# Substitutions in a minibinder against a Bacillota phosphotriesterase

The target is a phosphotriesterase from Bacillota.

Target sequence: MMNLEATVTTILGEVQQHKLGIIHPHEHLFLKNGVPAQVDASLVLDDYEKTRKEVALAMTHGVQTIVDAQPIGAGRDALLLRRLSEESGIHIVACTGFHKLVFYAQNHWIHTASSEALTELFVTEITKHLYRDGEDDWPSTAITGKAGLIKTAADMQGVGGRYFSLFTAAAAAAKLTNTAIMSHTEMGYHALEQIAFYEKHEVPPEQLIICHLDRKVENLDYMLHVAESGVYLELDTIGRFRYHSDEDEVKMILKLLDKGHEDRILLSLDTTNKRMRHYNGGDLGLDYLQVTFLPMLRKAGVGENIIRKITIANAARALAK

Starting binder sequence: MTEEEKKRVKAELYEKMKDMTVEEMKQLAKDVYKIAEVSDNEEYYYDAVFIILRVANEILDEK

The predicted pose of the binder on its target:
């Protein structure tokens, strides 16, 4: 049953859970040219007009809400996110939190700040205001808007080393603000470790969205194991053919549905500049889920009640508080 | 568009759209998007797409 009092924090304000429409829970709308670009140039999304065109197209196919999954310090552009939401009317959920350490300069504050300072930073961005800075120095310049989600990430080392302090800060912020965590896994590695960490730190599975398990077809049994914990599974390898076919993605979804996980599946694209139509002439704009992939699910026998769950209701519930 | 232009266009679109079905309103947005992609005045038509979608949401919220 939907909680009619529950809301999702978007960059322009609170939106009632039932008014979010179709949600893309893992996208990137803007990503500054900086350290992430040095790691992977296809990550850069710094042209307002090009992003605006992509969003307009997705909106003509019913998309009403997009989560921008880029946290402070790793190329997030809160000003352009706010401008886009104001101009287009799309709801945008911004993230606080952190990304993989490789996306930060070696002397960046993310490597050394205390868990307590990071907790305060994340809570500030959730409850008071976003920062527009933080790429080099500790952030100091507030803007109007709040984060509606905490992004976390690990690489192949999992929750160890410096990541332990980062995850501790995110868990504390999530507990204090009742805010969902969306966590990057490196191709699914250490997903259960992250879940166990968060449970130990009093963040329950229903407050967690776990990403990227679908990047490997052989992860299916592992993904079913992860689903048993009650986390949201974000299937964001749609149209990413370097990983596998969309037919393989459909098979994974059908298996999850067969095992009763229809209330925990989220779908998204995680599109890069190479794939988008207006950045580098790609074939897979933000409309791809609606235009190409959902018809494949329908052809495979997935009914509209399930389609609504996995494109609207599940994500809205995961983000609401 | 200027803010004055957006207000005028929004009022005109509301009057034209208030008796449309959801499917007709969606198709209008898609048609205008296609025009934007080939127009010398593309910014005007991208603005129009956003206005159409806002008007559609307002009409649906009234019901």
């Amino acid at each position: 049953m939907m909680n009619l009092e529950a809301t999702v924090t978007t960059i322009l304000g609170e939106v009632q859970q039932h008014k979010l429409g179709i949600i893309h829970p893992h996208e990137h709308l803007f990503l500054k040219n900086g350290v992430p670009a040095q790691v992977d140039a296809s990550l850069v999304l710094d042209d307002y007009e090009k992003t605006r065109k992509e969003v307009a197209l997705a909106m003509t196919h019913g998309v009403q809400t997009i989560v921008d999954a880029q946290p402070i310090g790793a190329g997030r552009d809160a000003l352009l996110l706010r401008r886009l939401s104001e101009e287009s009317g799309i709801h945008i959920v911004a993230c606080t939190g952190f990304h993989k350490l490789v996306f930060y300069a070696q002397n960046h504050w993310i490597h050394t700040a205390s868990s307590e300072a990071l907790t305060e930073l994340f809570v500030t961005e959730i409850t008071k205001h976003l920062y527009r800075d933080g790429e080099d120095d500790w952030p100091s310049t507030a803007i109007t808007g709040k984060a509606g989600l905490i992004k976390t990430a690990a690489d192949m080392q999992g929750v160890g080393g410096r990541y332990f302090s980062l995850f501790t800060a995110a868990a504390a912020a999530a507990k204090l603000t009742n805010t969902a965590i969306m966590s990057h896994t490196e191709m699914g590695y250490h997903a259960l470790e992250q879940i166990a960490f968060y449970e130990k730190h009093e963040v329950p599975p229903e407050q967690l969205i776990i990403c990227h398990l679908d990047r490997k077809v052989e992860n299916l049994d592992y993904m079913l194991h992860v689903a048993e914990s009650g986390v949201y599974l974000e299937l964001d390898t749609i149209g990413r053919f370097r990983y596998h076919s969309d037919e393989d993605e459909v098979k994974m979804i059908l298996k999850l549905l067969d095992k009763g996980h229809e209330d925990r599946i989220l779908l998204s694209l995680d599109t890069t500049n190479k794939r988008m139509r207006h950045y580098n002439g790609g074939d897979l704009g933000l409309d791809y889920l609606q235009v190409t992939f959902l018809p494949m699910l329908r052809k495979a026998g997935v009914g509209e009640n399930i389609i609504r769950k996995i494109t609207i209701a599940n994500a809205a519930r995961a983000l609401a508080k | 568009m200027t803010e004055e232009e957006k207000k005028r266009v929004k009022a005109e679109l509301y009057e034209k759209m208030k008796d449309m079905t959801v499917e007709e309103m969606k198709q209008l947005a898609k048609d205008v998007y296609k025009i934007a992609e080939v127009s010398d005045n593309e910014e005007y038509y991208y603005d129009a797409v956003f206005i159409i979608l806002r008007v559609a949401n307002e009409i649906l919220d009234e019901k």

All structures and binding outcomes described here are computational predictions, and none has been measured.

## 1. D47N+L53Y

D47N+L53Y comes out behind the starting design in the prediction. Both positions lie on binder helix 3, where D47 forms a salt bridge with target R52 and L53 rests against target M59. The variant cannot be placed reliably, so its contacts are unknown. Asparagine removes the charge and tyrosine may be too bulky beside the methionine, but either could be responsible.

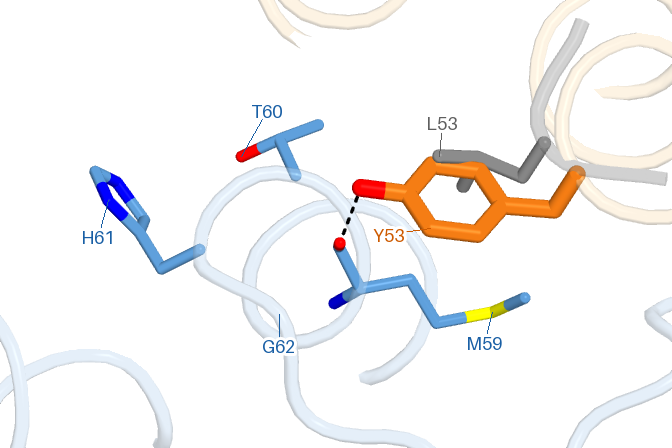
L53Y near target M59, T60 and H61, with the old side chain in gray, the new one in orange and target residues in blue. These views use one predicted model apiece and draw its polar contacts as dashes; the text goes by what most predictions agree on, which may be fewer bonds.

## 2. K30R+Y33W

With K30R+Y33W, predicted binding is greatly reduced from the start. On binder helix 2, K30 originally lies against target T60 and H61, while Y33 covers target A56, L57 and T60 and hydrogen-bonds to the backbone of target K53. No dependable binding mode emerges for the variant. Both replacements are larger, suggesting that at least one site has little spare room.

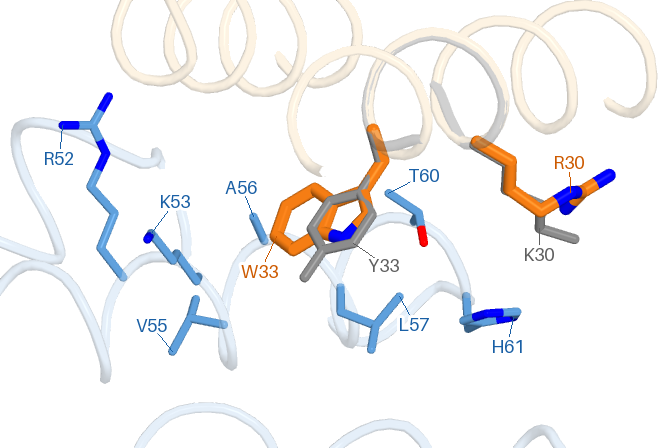
K30R+Y33W laid onto the earlier design's pose, beside target K53, A56, L57, T60 and H61.

## 3. Y33F+E42N

Y33F+E42N leaves predicted binding essentially unchanged, and the start remains the running best. Binder F33 keeps the contacts with target A56, L57 and T60 but loses the backbone hydrogen bond. On helix 3, binder N42 only grazes target K53, with which E42 forms a salt bridge. Binder E37 meanwhile settles against target H278. The ring at position 33 seems to matter more than its hydroxyl, although the added contact could mask a cost.

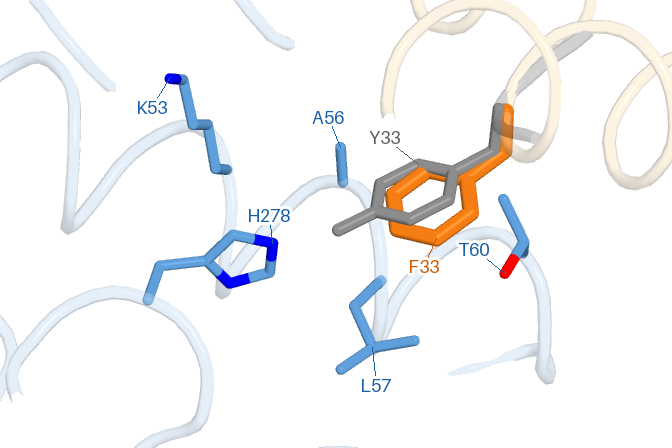
Y33F with target K53, A56, L57, T60 and H278.

## 4. K30T+L53R

The modelled interface deteriorates sharply with K30T+L53R. In the running best, binder K30 meets target T60 and H61, and binder L53 meets target M59; the variant's placement is uncertain. Threonine lacks the reach of lysine and is less suited to a helix, while arginine brings charge to a nonpolar contact. Either or both may account for the loss.

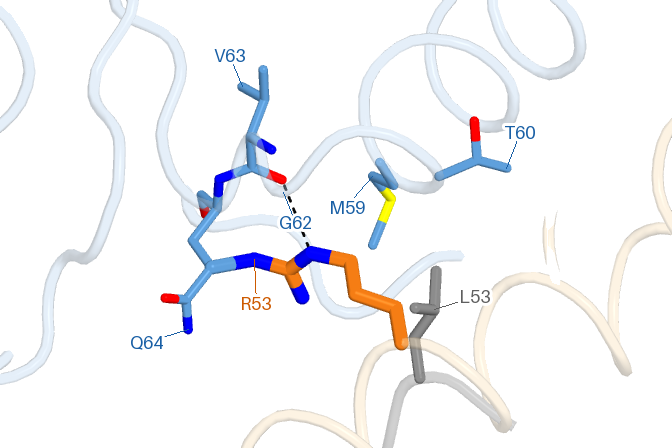
L53R with target M59, T60, G62, V63 and Q64.

## 5. R54T

R54T alone falls far behind the start in the prediction. From helix 3, binder R54 hydrogen-bonds to the backbone of target E86 and E87. The variant yields no trustworthy complex, but threonine is probably too short to make those bonds and offers little nonpolar surface in exchange.

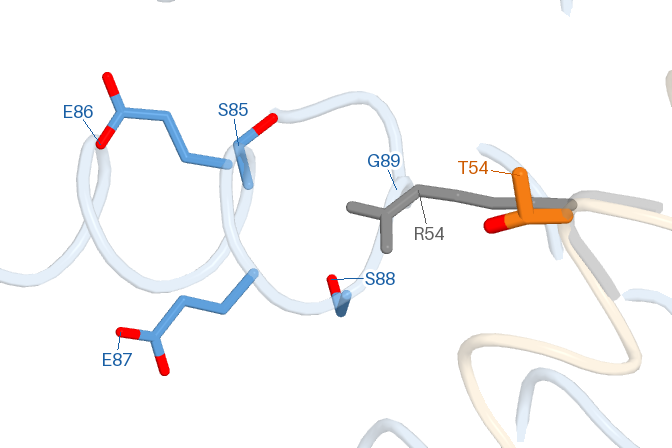
R54T beside the target stretch from S85 to G89.

## 6. E37S+F50L

For E37S+F50L, predicted binding is much reduced relative to the start, and the binder's position is unresolved. Binder E37, on helix 2, originally just brushes target H278, whereas F50, on helix 3, sits among target R52, A56, M59 and S88. The more extensive contact makes F50L the likelier cause, though this pair does not separate the two.

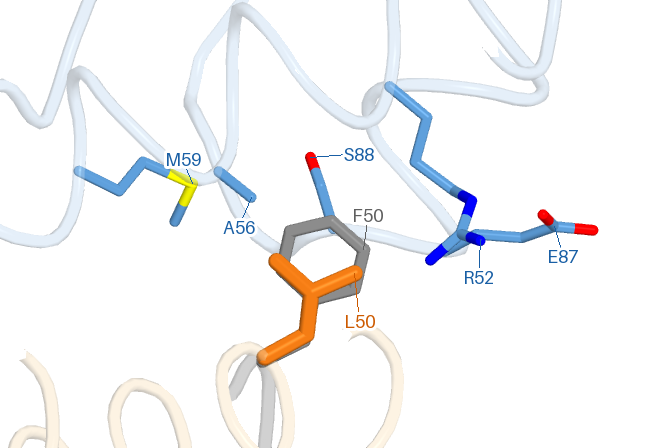
F50L among target R52, A56, M59, E87 and S88.

## 7. Y33L+Y46H

Y33L+Y46H comes out far behind the running best in the prediction. Binder Y33 spans target A56, L57 and T60, and binder Y46, on helix 3, leans on target K53. The replacements' contacts cannot be assigned with confidence. Leucine lacks the flat ring and histidine is smaller and more polar than tyrosine, so either may cover this helical surface less well.

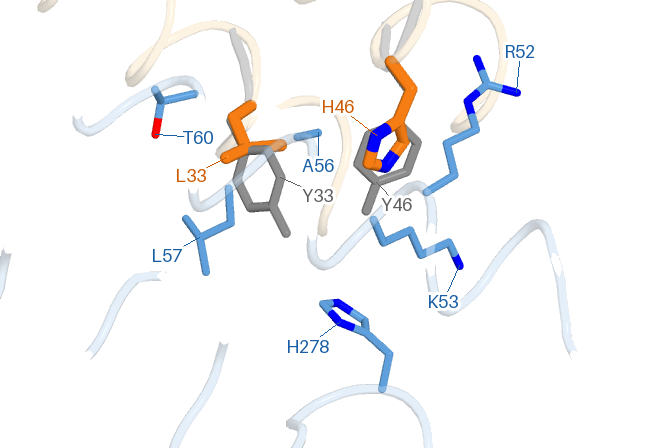
Y33L+Y46H laid onto the earlier design's pose, with target K53, A56, L57, T60 and H278.

## 8. Y46Q

With Y46Q, the modelled interface deteriorates severely compared with the start. The variant has no well-defined docking, but the single substitution shows that binder position 46 is sensitive. A tyrosine ring offers a broad face to a lysine such as target K53, which a flexible, polar glutamine probably cannot reproduce.

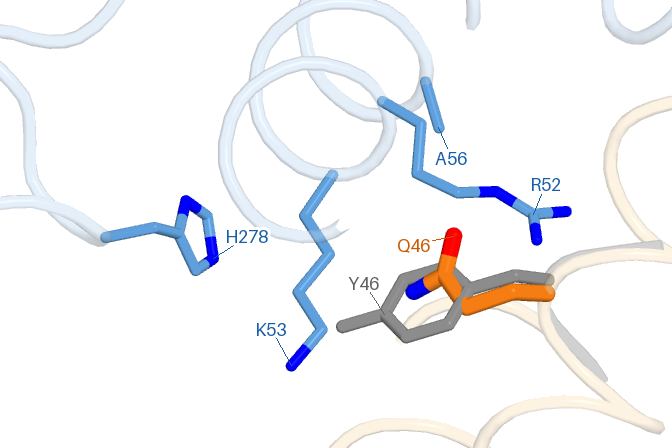
Y46Q with target R52, K53, A56 and H278.

## 9. L53I

L53I improves predicted binding and is carried forward as the running best. Binder residue 53 lies against target M59 both before and after, so the contacts do not explain the gain. Isoleucine branches closer to the backbone and may fit the methionine more snugly while keeping the same size and nonpolar character.

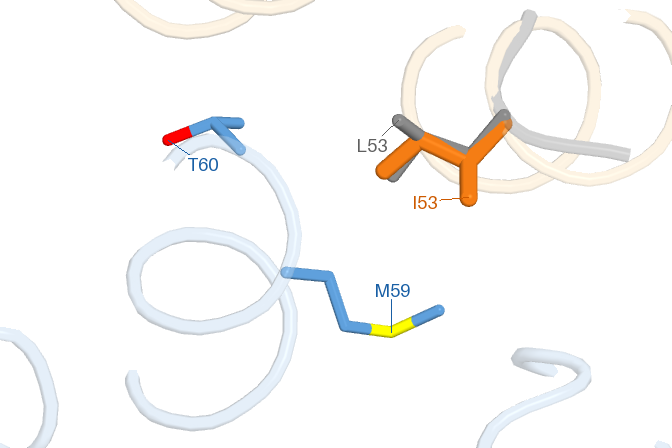
L53I beside target M59 and T60.

## 10. Y46W+V49H

Adding Y46W+V49H greatly reduces predicted binding relative to the L53I design. Beforehand, binder Y46 rests on target K53, and V49, also on helix 3, lightly touches target A56 and T60. No reliable arrangement is found afterwards. Tryptophan may overfill its site despite being aromatic, or histidine may force a larger polar group between the helices.

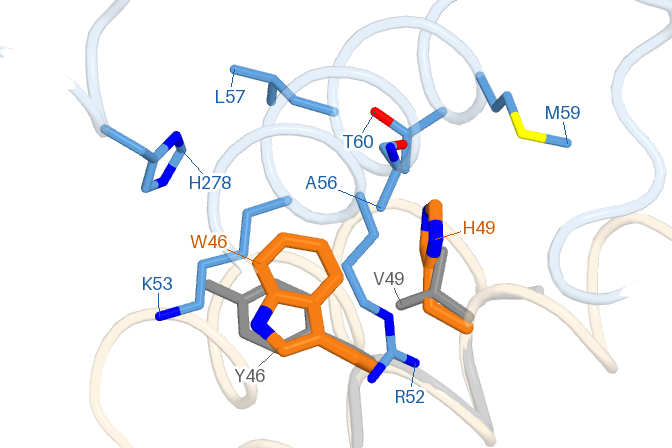
Y46W+V49H laid onto the earlier design's pose, near target R52, K53, A56 and T60.

## 11. F50L

On its own, F50L lands far behind the L53I design in the prediction. In that design, binder F50 contacts target R52, A56, M59, E87 and S88; with leucine, the complex becomes uncertain. This substitution is thus damaging without E37S, its partner in design 6. Hydrophobicity alone appears insufficient where a ring spans so broad a patch.

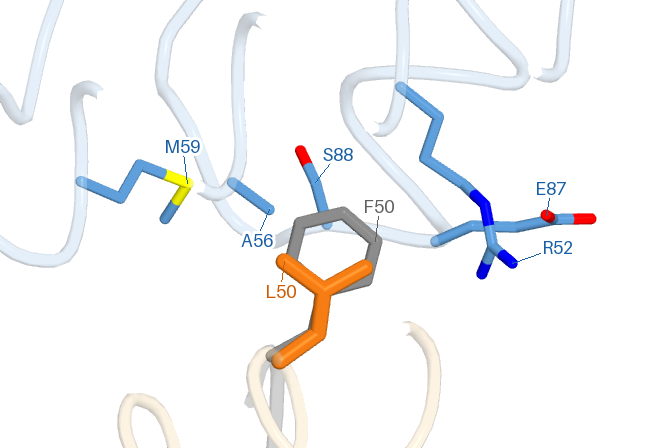
F50L with target R52, A56, M59, E87 and S88.

## 12. F50Q

F50Q makes the modelled interface deteriorate greatly against the running best, leaving no credible binding geometry. Glutamine puts a polar amide in place of the ring that covers target A56, M59 and their neighbours. Since polar and aliphatic replacements both fare badly, the size and shape of phenylalanine are probably what this site needs.

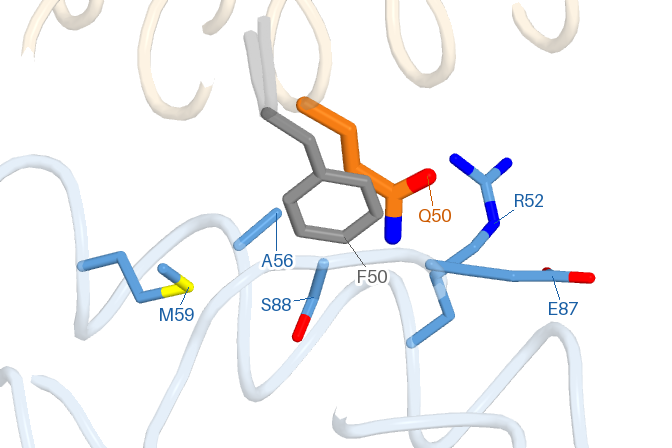
F50Q with target R52, A56, M59, E87 and S88.

## 13. L60K+K63R

L60K+K63R comes out ahead in the prediction, and both substitutions join L53I in the running best. Binder position 60 lies late in helix 3 and position 63 in the terminal loop. Neither touches the target consistently before or after, so the contacts offer no explanation, and neither substitution can be credited alone.

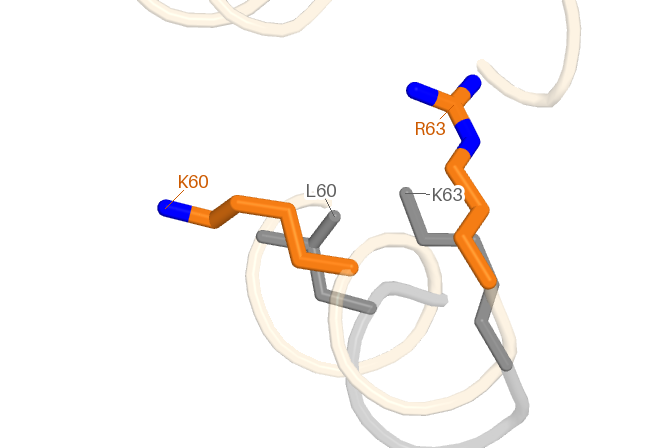
L60K+K63R, with no target residue close enough to be drawn.

## 14. I53L+R54I

Predicted binding is reduced by I53L+R54I relative to design 13. Binder L53 still meets target M59, while I54 trades the hydrogen bonds to the backbone of target E86 and E87 for packing against target S88 and G89. That packing may explain why the loss is milder than with R54T, although the backgrounds differ. Because I53L also undoes a favorable substitution, the cost cannot be assigned to R54I alone.

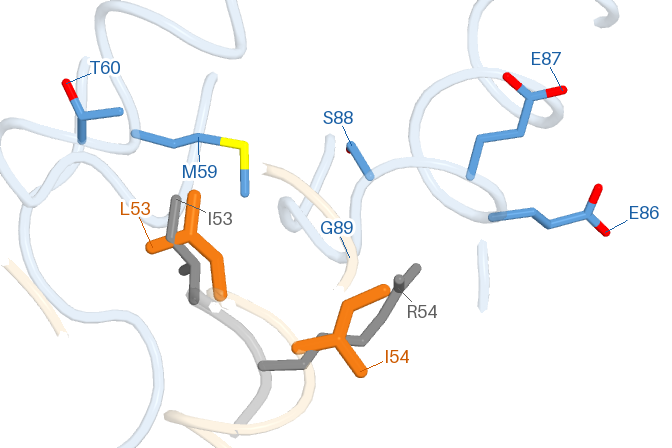
I53L+R54I with target M59, E86, E87, S88 and G89.

## 15. K26Q+E42S

With K26Q+E42S, the modelled interface improves over design 13, and both substitutions are kept. On helix 2, binder K26 only skims target T60 and H61, whereas Q26 hydrogen-bonds to the backbone of target T60. Binder S42 gives up the salt bridge to target K53 and makes no lasting contact. The new hydrogen bond is a plausible but unisolated source of the gain, and the salt bridge seems dispensable, as in design 3.

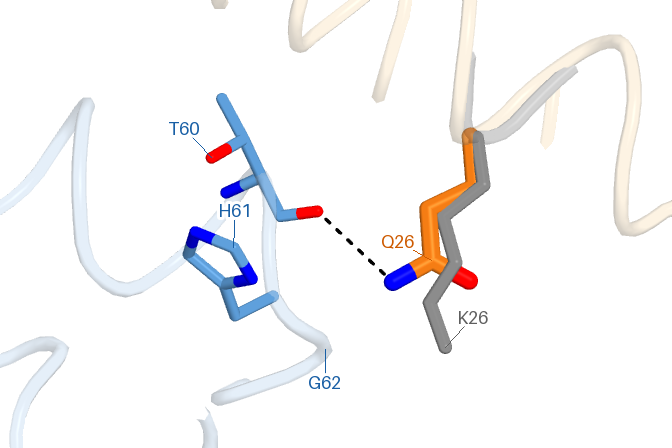
K26Q with target T60, H61 and G62.

## The overall best and what the target favors

Design 15 is the overall best. It carries K26Q+E42S+L53I+L60K+K63R and comes out far ahead of the start, with a confidently predicted interface.

Final binder sequence: MTEEEKKRVKAELYEKMKDMTVEEMQQLAKDVYKIAEVSDNSEYYYDAVFIIIRVANEIKDER

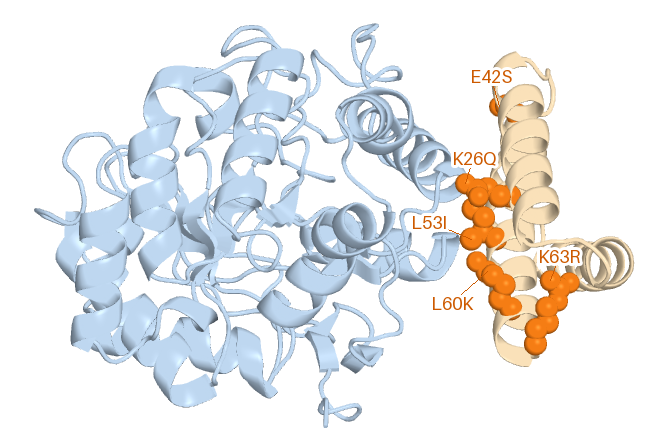
The whole final complex, with the target in pale blue, the binder in pale orange and side chains that differ from the start as orange spheres.

The predictions favor a binder that lays aromatic rings along the helical target surface from R52 to T60. Binder position 50 prefers phenylalanine, and position 46 prefers tyrosine against target K53. Binder position 33 takes tyrosine, which in the final model also hydrogen-bonds to target H278, although phenylalanine appears tolerated. Beside these rings, isoleucine at binder position 53 suits target M59 better than leucine.

Around this core, the predictions favor polar side chains that reach the target backbone: binder R54 to target E86 and E87, and possibly binder Q26 to target T60. The best design also keeps binder K30 against target T60 and H61, binder D47 paired with target R52, and binder E37 hydrogen-bonded to target H278, though none is tested alone. An acid at binder position 42 appears unnecessary.

The clearest substitutions to avoid are leucine or glutamine at binder position 50, glutamine at 46 and threonine at 54. Paired substitutions also caution, less firmly, against tryptophan at 33 or 46, leucine at 33, histidine at 46 or 49, and bulky or charged side chains at 53.